# Designing a nanobody against a DUF4314 domain-containing protein

The target is a DUF4314 domain-containing protein from Eubacteriales.

Target sequence: MGFPKRKIVEKIRKDYPVGCEVVLDRMEDVQAPPVGTHGTVKSVDDTGSIKVAWRTGGSLRVVYGEDACHRIDTDAIVKEFLDGYGKTQAGGSCPRCGSPMPHLEHHAVSRRAHLIVCDLCGTEEALEDAGMSEKKPLFTWEAWKERGK

Starting nanobody, numbered sequentially along its chain: QVQLQESGGGLVQPGGSLRLSCAASGFTVRGFAVGWFRQAPGKEREFVAASYSRGGIRNYADSVKGRFTISTDNAKNTVYLQMNSLNSGDTAVYYCAAVDIDAVLKNPDGVEFYWGQGTQVTVSS

Modelled complex:
């Protein structure tokens, strides 16, 4: 299989942004996770191959033209994670932006999930709802990006 | 009475610059989110930029980042949109809009937008 042209690689990068969720459809490798395994996209390289952190462990790439995956509803998965995060939330850092939040009672209830965000993030969510900001995708939240570390 | 008055629109060549002004009366712009929307013929109105001075927030649509700058002069109760490197895709009627963010935070269903009358920006050679 030859490498795809730059235009195709750019489309793959747009279609599979870092942090989105995928399901493995095909990978013929003795070390491959089972078909149907979920994973999080970590990067897309210059050959159009997608590096994925698979739920089963490992980070085998989905190779352009040989392997296959498809995106799944990232927002639903991330919201479920964030709601769980909120059940045991303590002071520390804002789950949306990572800024310090030493005291939960001094900050905002999120409009996106059942948890606390810093005052700036609460204001930004309000601006998004008012149409005065583009919405921040849930998969870009710091708590999601840092999960399992 | 809340009023927003836009000015500064006009005809400009591609690559040129314009500065729009939104003079506000009946409220203090520092306490409101104030921003710009635009609507080209046959298209839906779209967000351009917004400022919330109390929170130090300035937001831009991806299509204008790096080219447009929003700013506020609290003494004049006026919000500005500096538009640089203009192209034909920027041709539209530009509307100033304001919203009380504290009201949105307390009761999102009761949000009230205040709109100006619009100012035309045309980018043409």
């Amino acid at each position: 299989m030859g490498f795809p042209k730059r235009k195709i690689v750019e489309k793959i990068r747009k279609d599979y942004p870092v942090g989105c969720e995928v399901v493995l459809d095909r990978m013929e490798d003795v070390q491959a996770p089972p078909v149907g395994t979920h994973g999080t996209v970590k990067s897309v390289d210059d050959t159009g191959s997608i590096k994925v952190a698979w739920r089963t462990g490992g980070s085998l790439r989905v190779v352009y033209g040989e392997d296959a995956c498809h995106r799944i509803d990232t927002d639903a998965i991330v919201k479920e994670f964030l709601d769980g995060y909120g059940k045991t939330q303590a002071g520390g850092s804002c789950p949306r932006c990572g800024s310090p939040m030493p005291h939960l009672e001094h900050h905002a209830v999120s409009r996106r999930a059942h948890l606390i965000v810093c005052d700036l993030c609460g204001t930004e969510e309000a601006l998004e709802d008012a149409g005065m900001s583009e919405k921040k995708p849930l998969f870009t939240w710091e708590a999601w990006k840092e999960r399992g570390k | 009475q809340v009023q927003l008055q836009e000015s500064g629109g006009g005809l400009v060549q591609p690559g040129g610059s314009l500065r729009l002004s939104c003079a506000a009366s009946g409220f203090t712009v520092r306490g409101f989110a104030v921003g710009w929307f635009r609507q080209a013929p046959g298209k839906e109105r779209e967000f351009v930029a917004a400022s919330y001075s109390r929170g130090g927030i300035r937001n831009y649509a991806d299509s204008v980042k790096g080219r447009f700058t929003i700013s506020t002069d609290n003494a004049k109760n006026t919000v500005y949109l500096q538009m640089n490197s203009l192209n034909s895709g920027d041709t539209a009627v530009y509307y100033c809009a304001a919203v009380d963010i504290d009201a949105v935070l307390k009761n999102p269903d009761g949000v009230e937008f205040y709109w100006g009358q619009g100012t035309q920006v045309t980018v043409s050679s």

All structures and binding effects here are computed estimates, and none has been tested by experiment.

## The surface facing the target's Met132

The nanobody's Ala33, in CDR1, grazes the target's Leu127 and Met132, while Ala97, in CDR3, just reaches that methionine. Can you tell me whether Ala33Lys/Ala97Thr is predicted to improve or worsen binding? It worsens it greatly, and no reliable bound arrangement emerges. A long, charged lysine may suit these hydrophobic neighbors poorly, or the branched threonine may crowd the site. We cannot separate the two, and the starting design remains the running best.

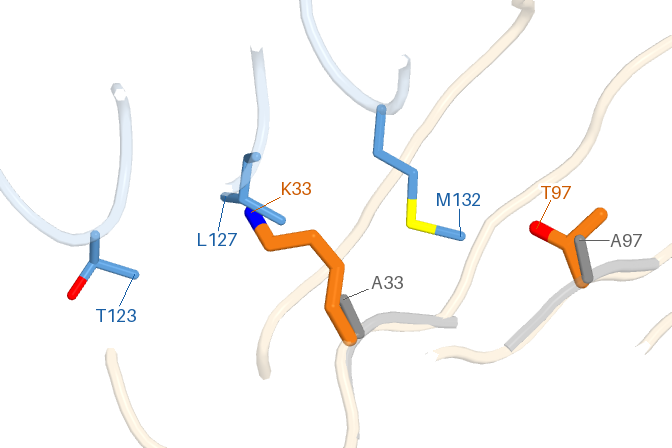
Ala33Lys/Ala97Thr is laid onto the starting design's pose near target Thr123, Leu127 and Met132, with old side chains gray, new ones orange and target residues blue. Dashes in these pictures mark polar contacts in a single prediction; the text counts only contacts that most of the models share.

Gly35, in CDR1, also has only a glancing contact with the target's Met132. Might the Gly35Asp variant be expected to bind more poorly? No; binding should be similar. The aspartate packs against Met132, and the nanobody gains contacts with the target's Glu124, Leu127 and Glu134. However, its Ala50 leaves Met132, and its Asn59 loses hydrogen bonds to the target's Ser133 and the Met132 backbone. Gains and losses seem to cancel, and we keep glycine.

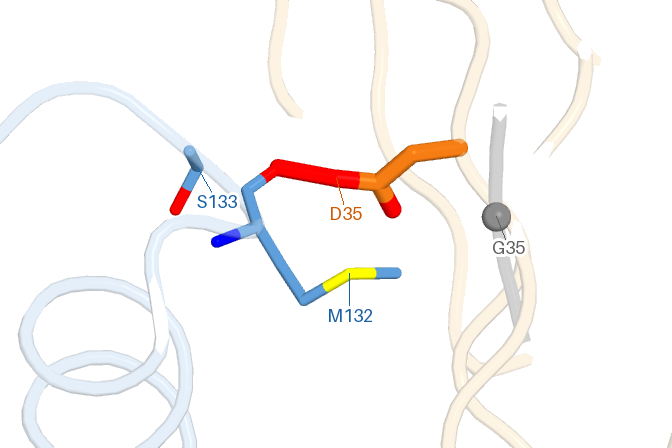
Gly35Asp is shown with target Met132 and Ser133.

## Position 105 in CDR3

The nanobody's Leu105 rests on Ala126 in a helical stretch of the target. Does the Leu105Trp variant lose predicted affinity? No, affinity is preserved. The tryptophan lies against the target's loop residue Ala108 instead, apparently trading one small hydrophobic contact for another. Leucine stays.

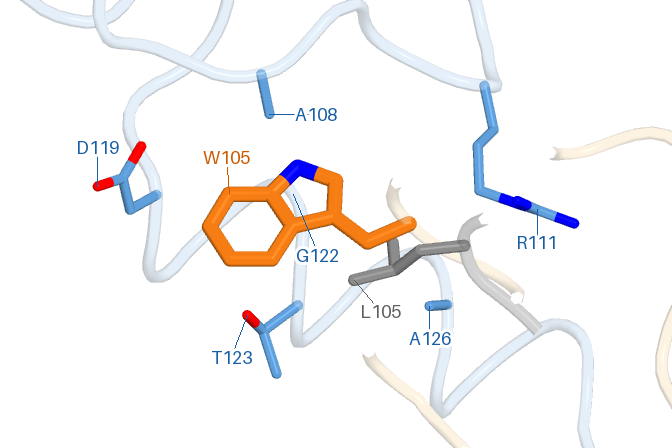
Leu105Trp is shown among target Ala108, Arg111, Asp119, Gly122, Thr123 and Ala126.

Now shorten that same leucine on the target's Ala126. Does Leu105Val compromise modeled recognition? No, recognition is essentially unaffected, although valine only skims the target's Arg111 and Ala126. With larger and smaller side chains both tolerated, close packing here probably contributes little. The running best is unchanged.

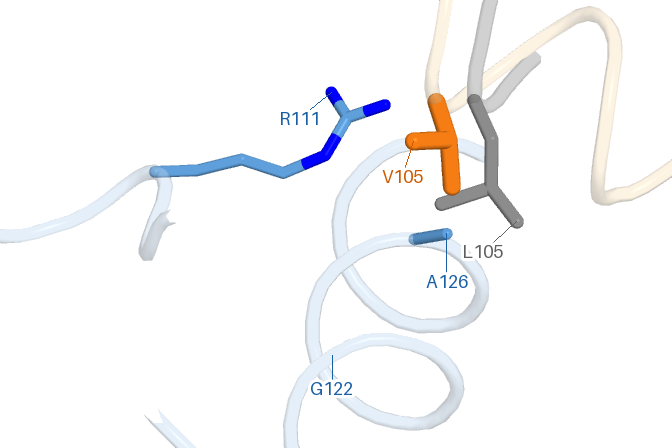
Leu105Val is shown beside target Arg111, Gly122 and Ala126.

## CDR2 and the rim of the interface

Gly31, in CDR1, has no lasting contact with the target, whereas Ile57, in CDR2, lies against its Thr123 and Leu127. In the model, does the Gly31Asp/Ile57Phe variant hold on as well as before? Yes, and even better, so it becomes the running best.

Asp31 stays clear of the target, while Phe57 spans its Leu127 and Ser133. In CDR3, Asn107 and Gly110 gain backbone hydrogen bonds to the target's Arg111, and Val111 meets the target's Asp129. The nanobody's Asn59 loses its bond to Ser133. The broad ring may help seat the nanobody, but either substitution could be responsible.

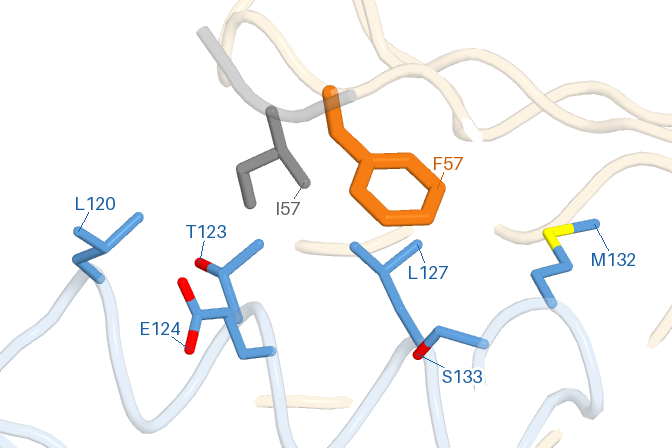
Ile57Phe is shown with target Leu120, Thr123, Glu124, Leu127, Met132 and Ser133.

In this new running best, Leu105 sits on the target's Gly122, and the backbone of Pro108 hydrogen-bonds to the target's Arg111. Should Leu105Ala/Pro108Ser improve or worsen predicted binding? Neither; it looks neutral. Ala105 brushes the target's helix and neighboring loop, and Ser108 only grazes Arg111. New packing of the nanobody's Ala33 on target Met132, and of its Ile101 on target Ala126, may compensate. Neither substitution is kept.

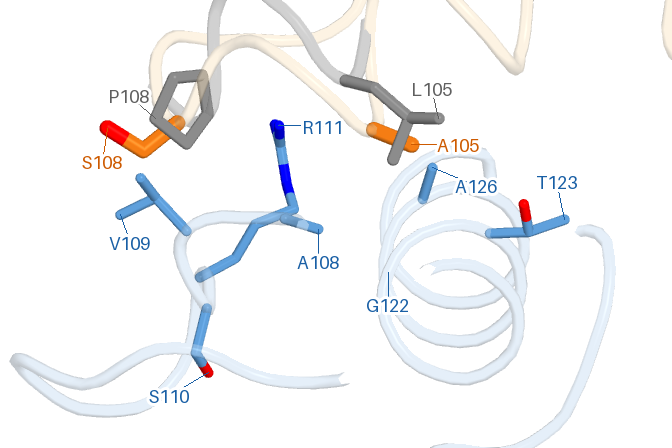
Leu105Ala/Pro108Ser is shown near target Ala108, Val109, Ser110, Arg111, Gly122, Thr123 and Ala126.

Phe113, late in CDR3, leans on the target's Ala130. Might the Phe113Leu variant be expected to bind more poorly? No; it should bind better, and Leu113 joins the running best. Leucine touches the same alanine, so the contacts do not explain the gain. Perhaps a smaller, more flexible hydrophobic group fits this edge more easily.

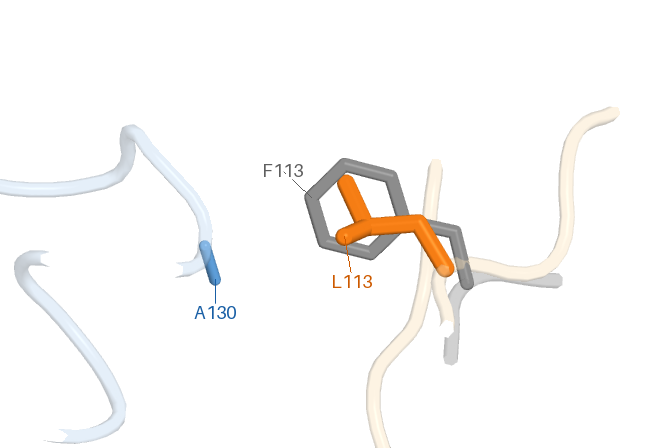
Phe113Leu is shown against target Ala130.

The nanobody's Phe57 covers the target's Leu127 and Ser133. Its Val104 touches the target's Ala126 and makes a backbone hydrogen bond to Arg111. Does the Phe57Tyr/Val104Trp variant lose computed affinity? Yes, affinity is lost, and we keep neither change.

Tyr57 stays on Leu127 and hydrogen-bonds to the target's Met132 backbone, while Trp104 spreads over the target's Arg111, Gly122, Glu125 and Ala126. But the backbone bonds from nanobody positions 104 and 110 to Arg111 disappear, as does the packing of its Val111 on target Asp129 and Ala130. The bulky indole may displace CDR3, though the tyrosine could share the blame.

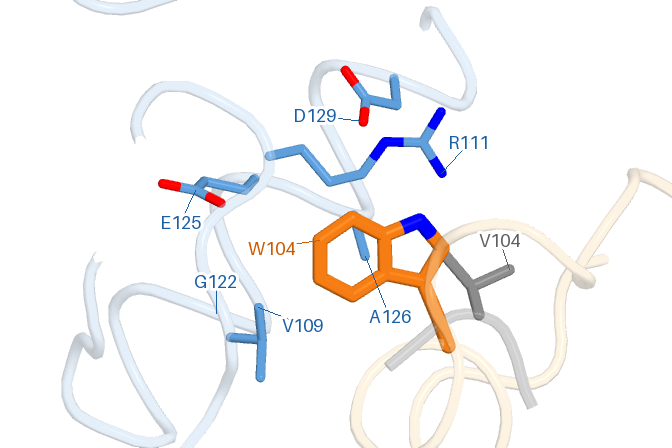
Val104Trp is shown among target Val109, Arg111, Gly122, Glu125, Ala126 and Asp129.

## CDR3 along the target's helix

The nanobody's Ile101 nestles against the target's Thr123 and Leu127. Its Pro108 touches the target's Val109 and bonds through its backbone to Arg111. Does Ile101His/Pro108Tyr compromise predicted recognition? Yes, severely, and the running best stands. His101 makes no stable contact, and Tyr108 scarcely reaches Arg111. A polar ring may be a poor replacement for isoleucine on this hydrophobic patch, and tyrosine may reshape the loop. Either could account for the loss.

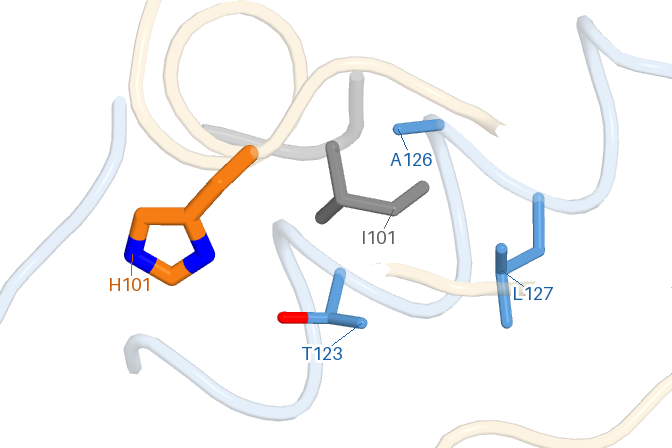
Ile101His is shown near target Thr123, Ala126 and Leu127.

Val99 contacts the target's Met132, while Val104 still touches the target's Ala126 and bonds to its Arg111. Is the Val99Leu/Val104Ala variant predicted to hold on as well as before? Yes, and better still; both substitutions are carried forward.

Leu99 now packs on Ala126. Ala104 gives up that contact but keeps the bond to Arg111, which needs only its backbone. The nanobody's Leu113 drifts off the target's Ala130. One side chain may be filling space that the other vacates, although we cannot credit either alone.

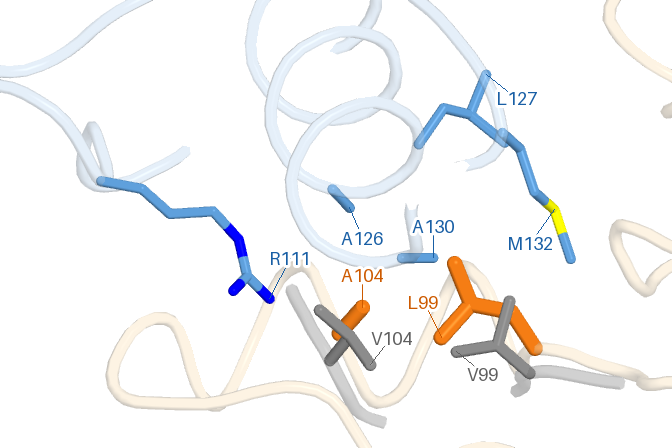
Val99Leu/Val104Ala is shown with target Arg111, Ala126, Leu127, Ala130 and Met132.

Consider the new Leu99 on the target's Ala126. Can you tell me whether Leu99Ile improves or worsens modeled binding? It does neither. Isoleucine lies against the target's Ala130 and Met132 instead, which suggests that the nearby hydrophobic surfaces serve about equally well. We keep leucine.

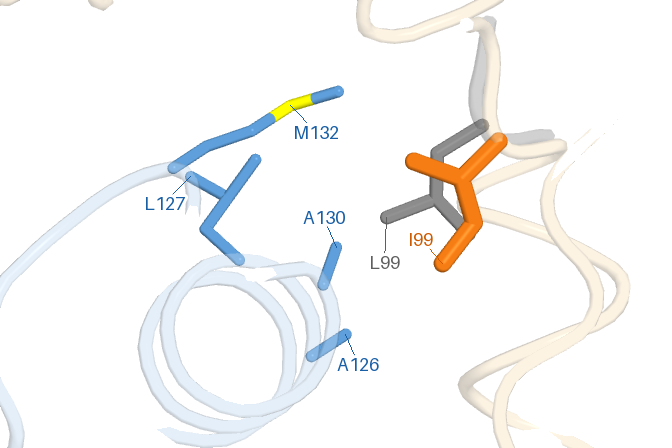
Leu99Ile is shown beside target Ala126, Leu127, Ala130 and Met132.

## Around the target's Thr123

Tyr52, in CDR2, rests against the target's Thr123. Would you expect the Tyr52Phe variant to bind more poorly? Predicted binding is about the same. Phenylalanine keeps the contact, so the ring probably does the work without help from the hydroxyl. Tyrosine stays.

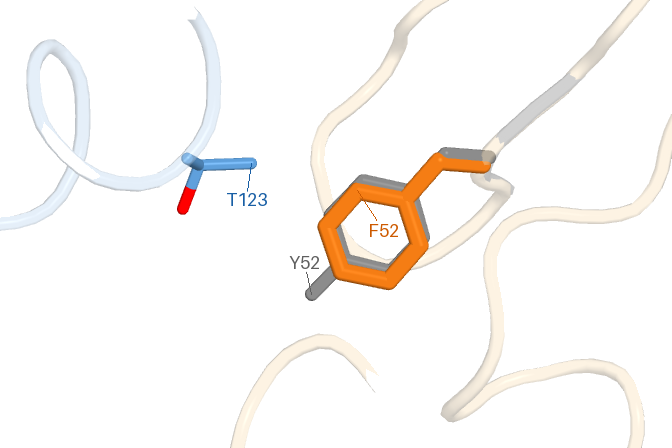
Tyr52Phe is shown against target Thr123.

Return to Gly35, which grazes the target's Met132, and Leu105, which sits on its Gly122. Does the Gly35Asp/Leu105Gln variant lose predicted affinity? Yes, a great deal, and the pair is dropped.

Asp35 packs on Met132. Gln105 keeps the Gly122 contact and hydrogen-bonds to the target's Thr123 and Asp119 backbone. Meanwhile, the nanobody's Phe37 leaves target Gly131, and its Asn107 loses the backbone bond to Arg111. The new bonds may not repay the cost of burying polar groups or shifting the loop. Gly35Asp alone was neutral, but in an earlier design, so we cannot pin the loss on glutamine.

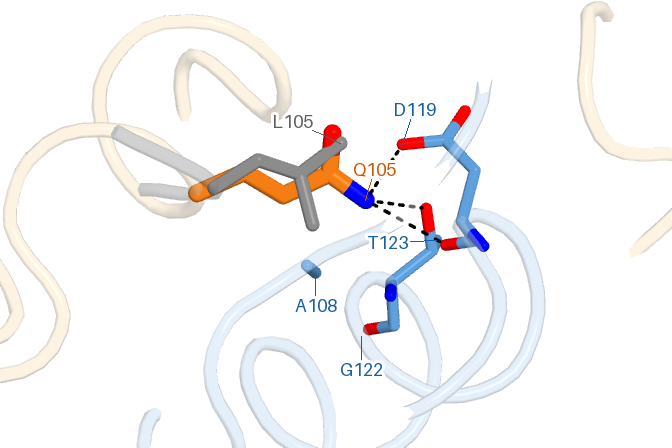
Leu105Gln is shown with target Ala108, Asp119, Gly122 and Thr123.

Phe32, in CDR1, makes no persistent contact, while Ile101 bridges the target's Thr123 and Leu127. Does Phe32Tyr/Ile101Val compromise recognition in the model? No, it is much the same. Tyr32 remains off the interface, and Val101 keeps Thr123 but no longer reaches Leu127. A shorter aliphatic side chain seems adequate, at least in this pairing. The running best is unchanged.

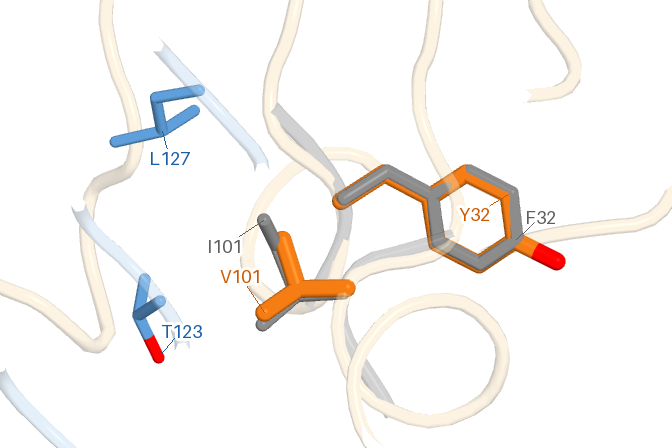
Ile101Val/Phe32Tyr is shown near target Thr123 and Leu127.

## Between the target's Arg111 and Met132

Ala50, in CDR2, touches the target's Met132, and the backbone of Ala104 bonds to the target's Arg111. Is the Ala50Gly/Ala104Pro variant expected to hold on as well as before? No, it holds on less well, so both alanines stay.

Gly50 loses the methionine contact. Pro104 keeps its bond and adds packing on target Ala126, but the nanobody's Asn107 lets go of Arg111. The missing methyl group may leave a gap, the proline may constrain the loop awkwardly, or both.

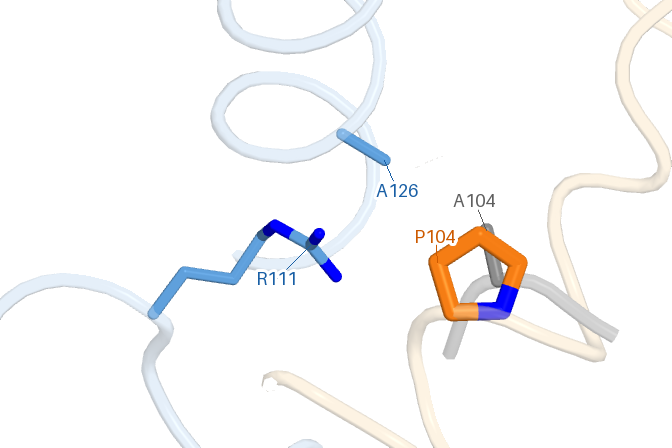
Ala104Pro is shown beside target Arg111 and Ala126.

The nanobody's Phe57 lies on the target's Leu127 and Ser133, and its Val111 on the target's Asp129 and Ala130. Does Phe57Ile/Val111Asn improve or worsen predicted binding? Neither, and it is not adopted.

Ile57 contacts the target's Leu120 and Leu127, while Asn111 packs on Asp129 and hydrogen-bonds to its backbone. The nanobody's Leu113 regains target Ala130, but its Ile101 leaves Leu127, and its Asp62 approaches the like-charged target Glu134. These shifts may offset one another, and phenylalanine at 57 appears dispensable in this combination.

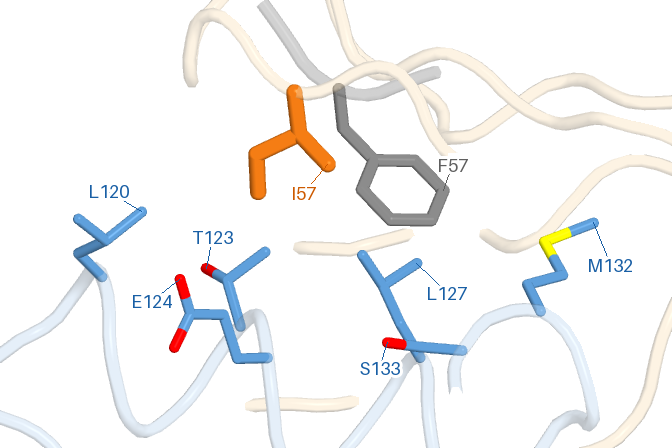
Phe57Ile is shown among target Leu120, Thr123, Glu124, Leu127, Met132 and Ser133.

Take Leu99 again, packed on the target's Ala126. Might the Leu99Gln variant be expected to bind more poorly? No; binding should be similar. Glutamine keeps that contact and hydrogen-bonds to the Ala126 backbone, while the nanobody's Leu113 returns to target Ala130. The bond may pay for placing an amide here. Leucine is retained.

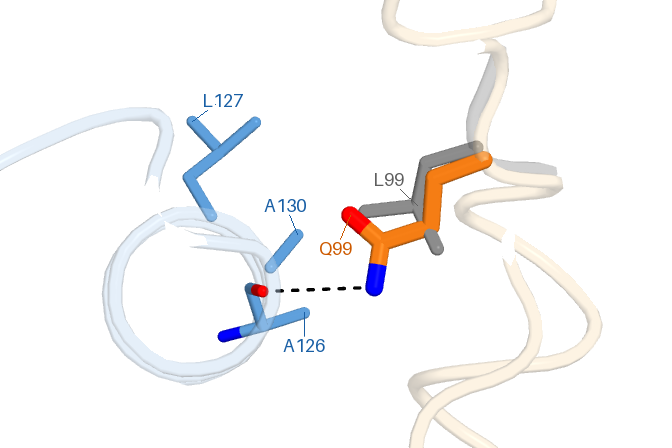
Leu99Gln is shown with target Ala126, Leu127 and Ala130.

## What the target wants

The best design overall carries Gly31Asp/Ile57Phe/Val99Leu/Val104Ala/Phe113Leu. It is predicted to bind far better than the starting nanobody, with moderate confidence in the modeled interface.

Its sequence: QVQLQESGGGLVQPGGSLRLSCAASGFTVRDFAVGWFRQAPGKEREFVAASYSRGGFRNYADSVKGRFTISTDNAKNTVYLQMNSLNSGDTAVYYCAALDIDAALKNPDGVELYWGQGTQVTVSS

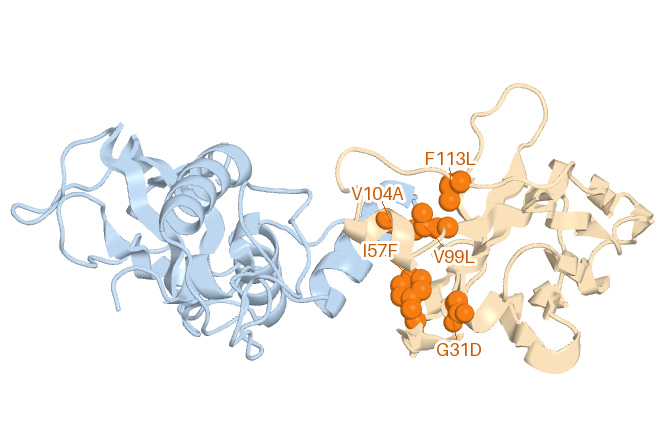
The final complex shows the target in pale blue and the nanobody in pale orange, with side chains that differ from the start as orange spheres.

The predictions favor a largely hydrophobic face with backbone hydrogen bonds at its edges. The nanobody's Phe37, Phe47 and Ala50 surround the target's Met132, whose backbone bonds to the nanobody's Asn59. The target's Thr123 and Leu127 suit an aromatic ring at nanobody position 52, a hydrophobic group at 57 and an aliphatic one at 101. Position 99 accepts leucine, isoleucine or glutamine, and leucine is favored over phenylalanine at 113.

The target's Arg111 is held by the backbone of nanobody residues 104, 107, 108 and 110. The models favor preserving that loop shape, with a small side chain at 104, while 105 tolerates nonpolar side chains of many sizes.

The combinations to avoid, on these predictions, put charge and bulk near the target's Met132 (Ala33Lys/Ala97Thr), remove packing on its helix or on Met132 while disturbing the Arg111 bonds (Ile101His/Pro108Tyr, Ala50Gly/Ala104Pro), or add contacts at the expense of those bonds (Phe57Tyr/Val104Trp, Gly35Asp/Leu105Gln). These cautions apply to the pairs as tried, and together they suggest that extra contacts are worth little if the existing fit is lost.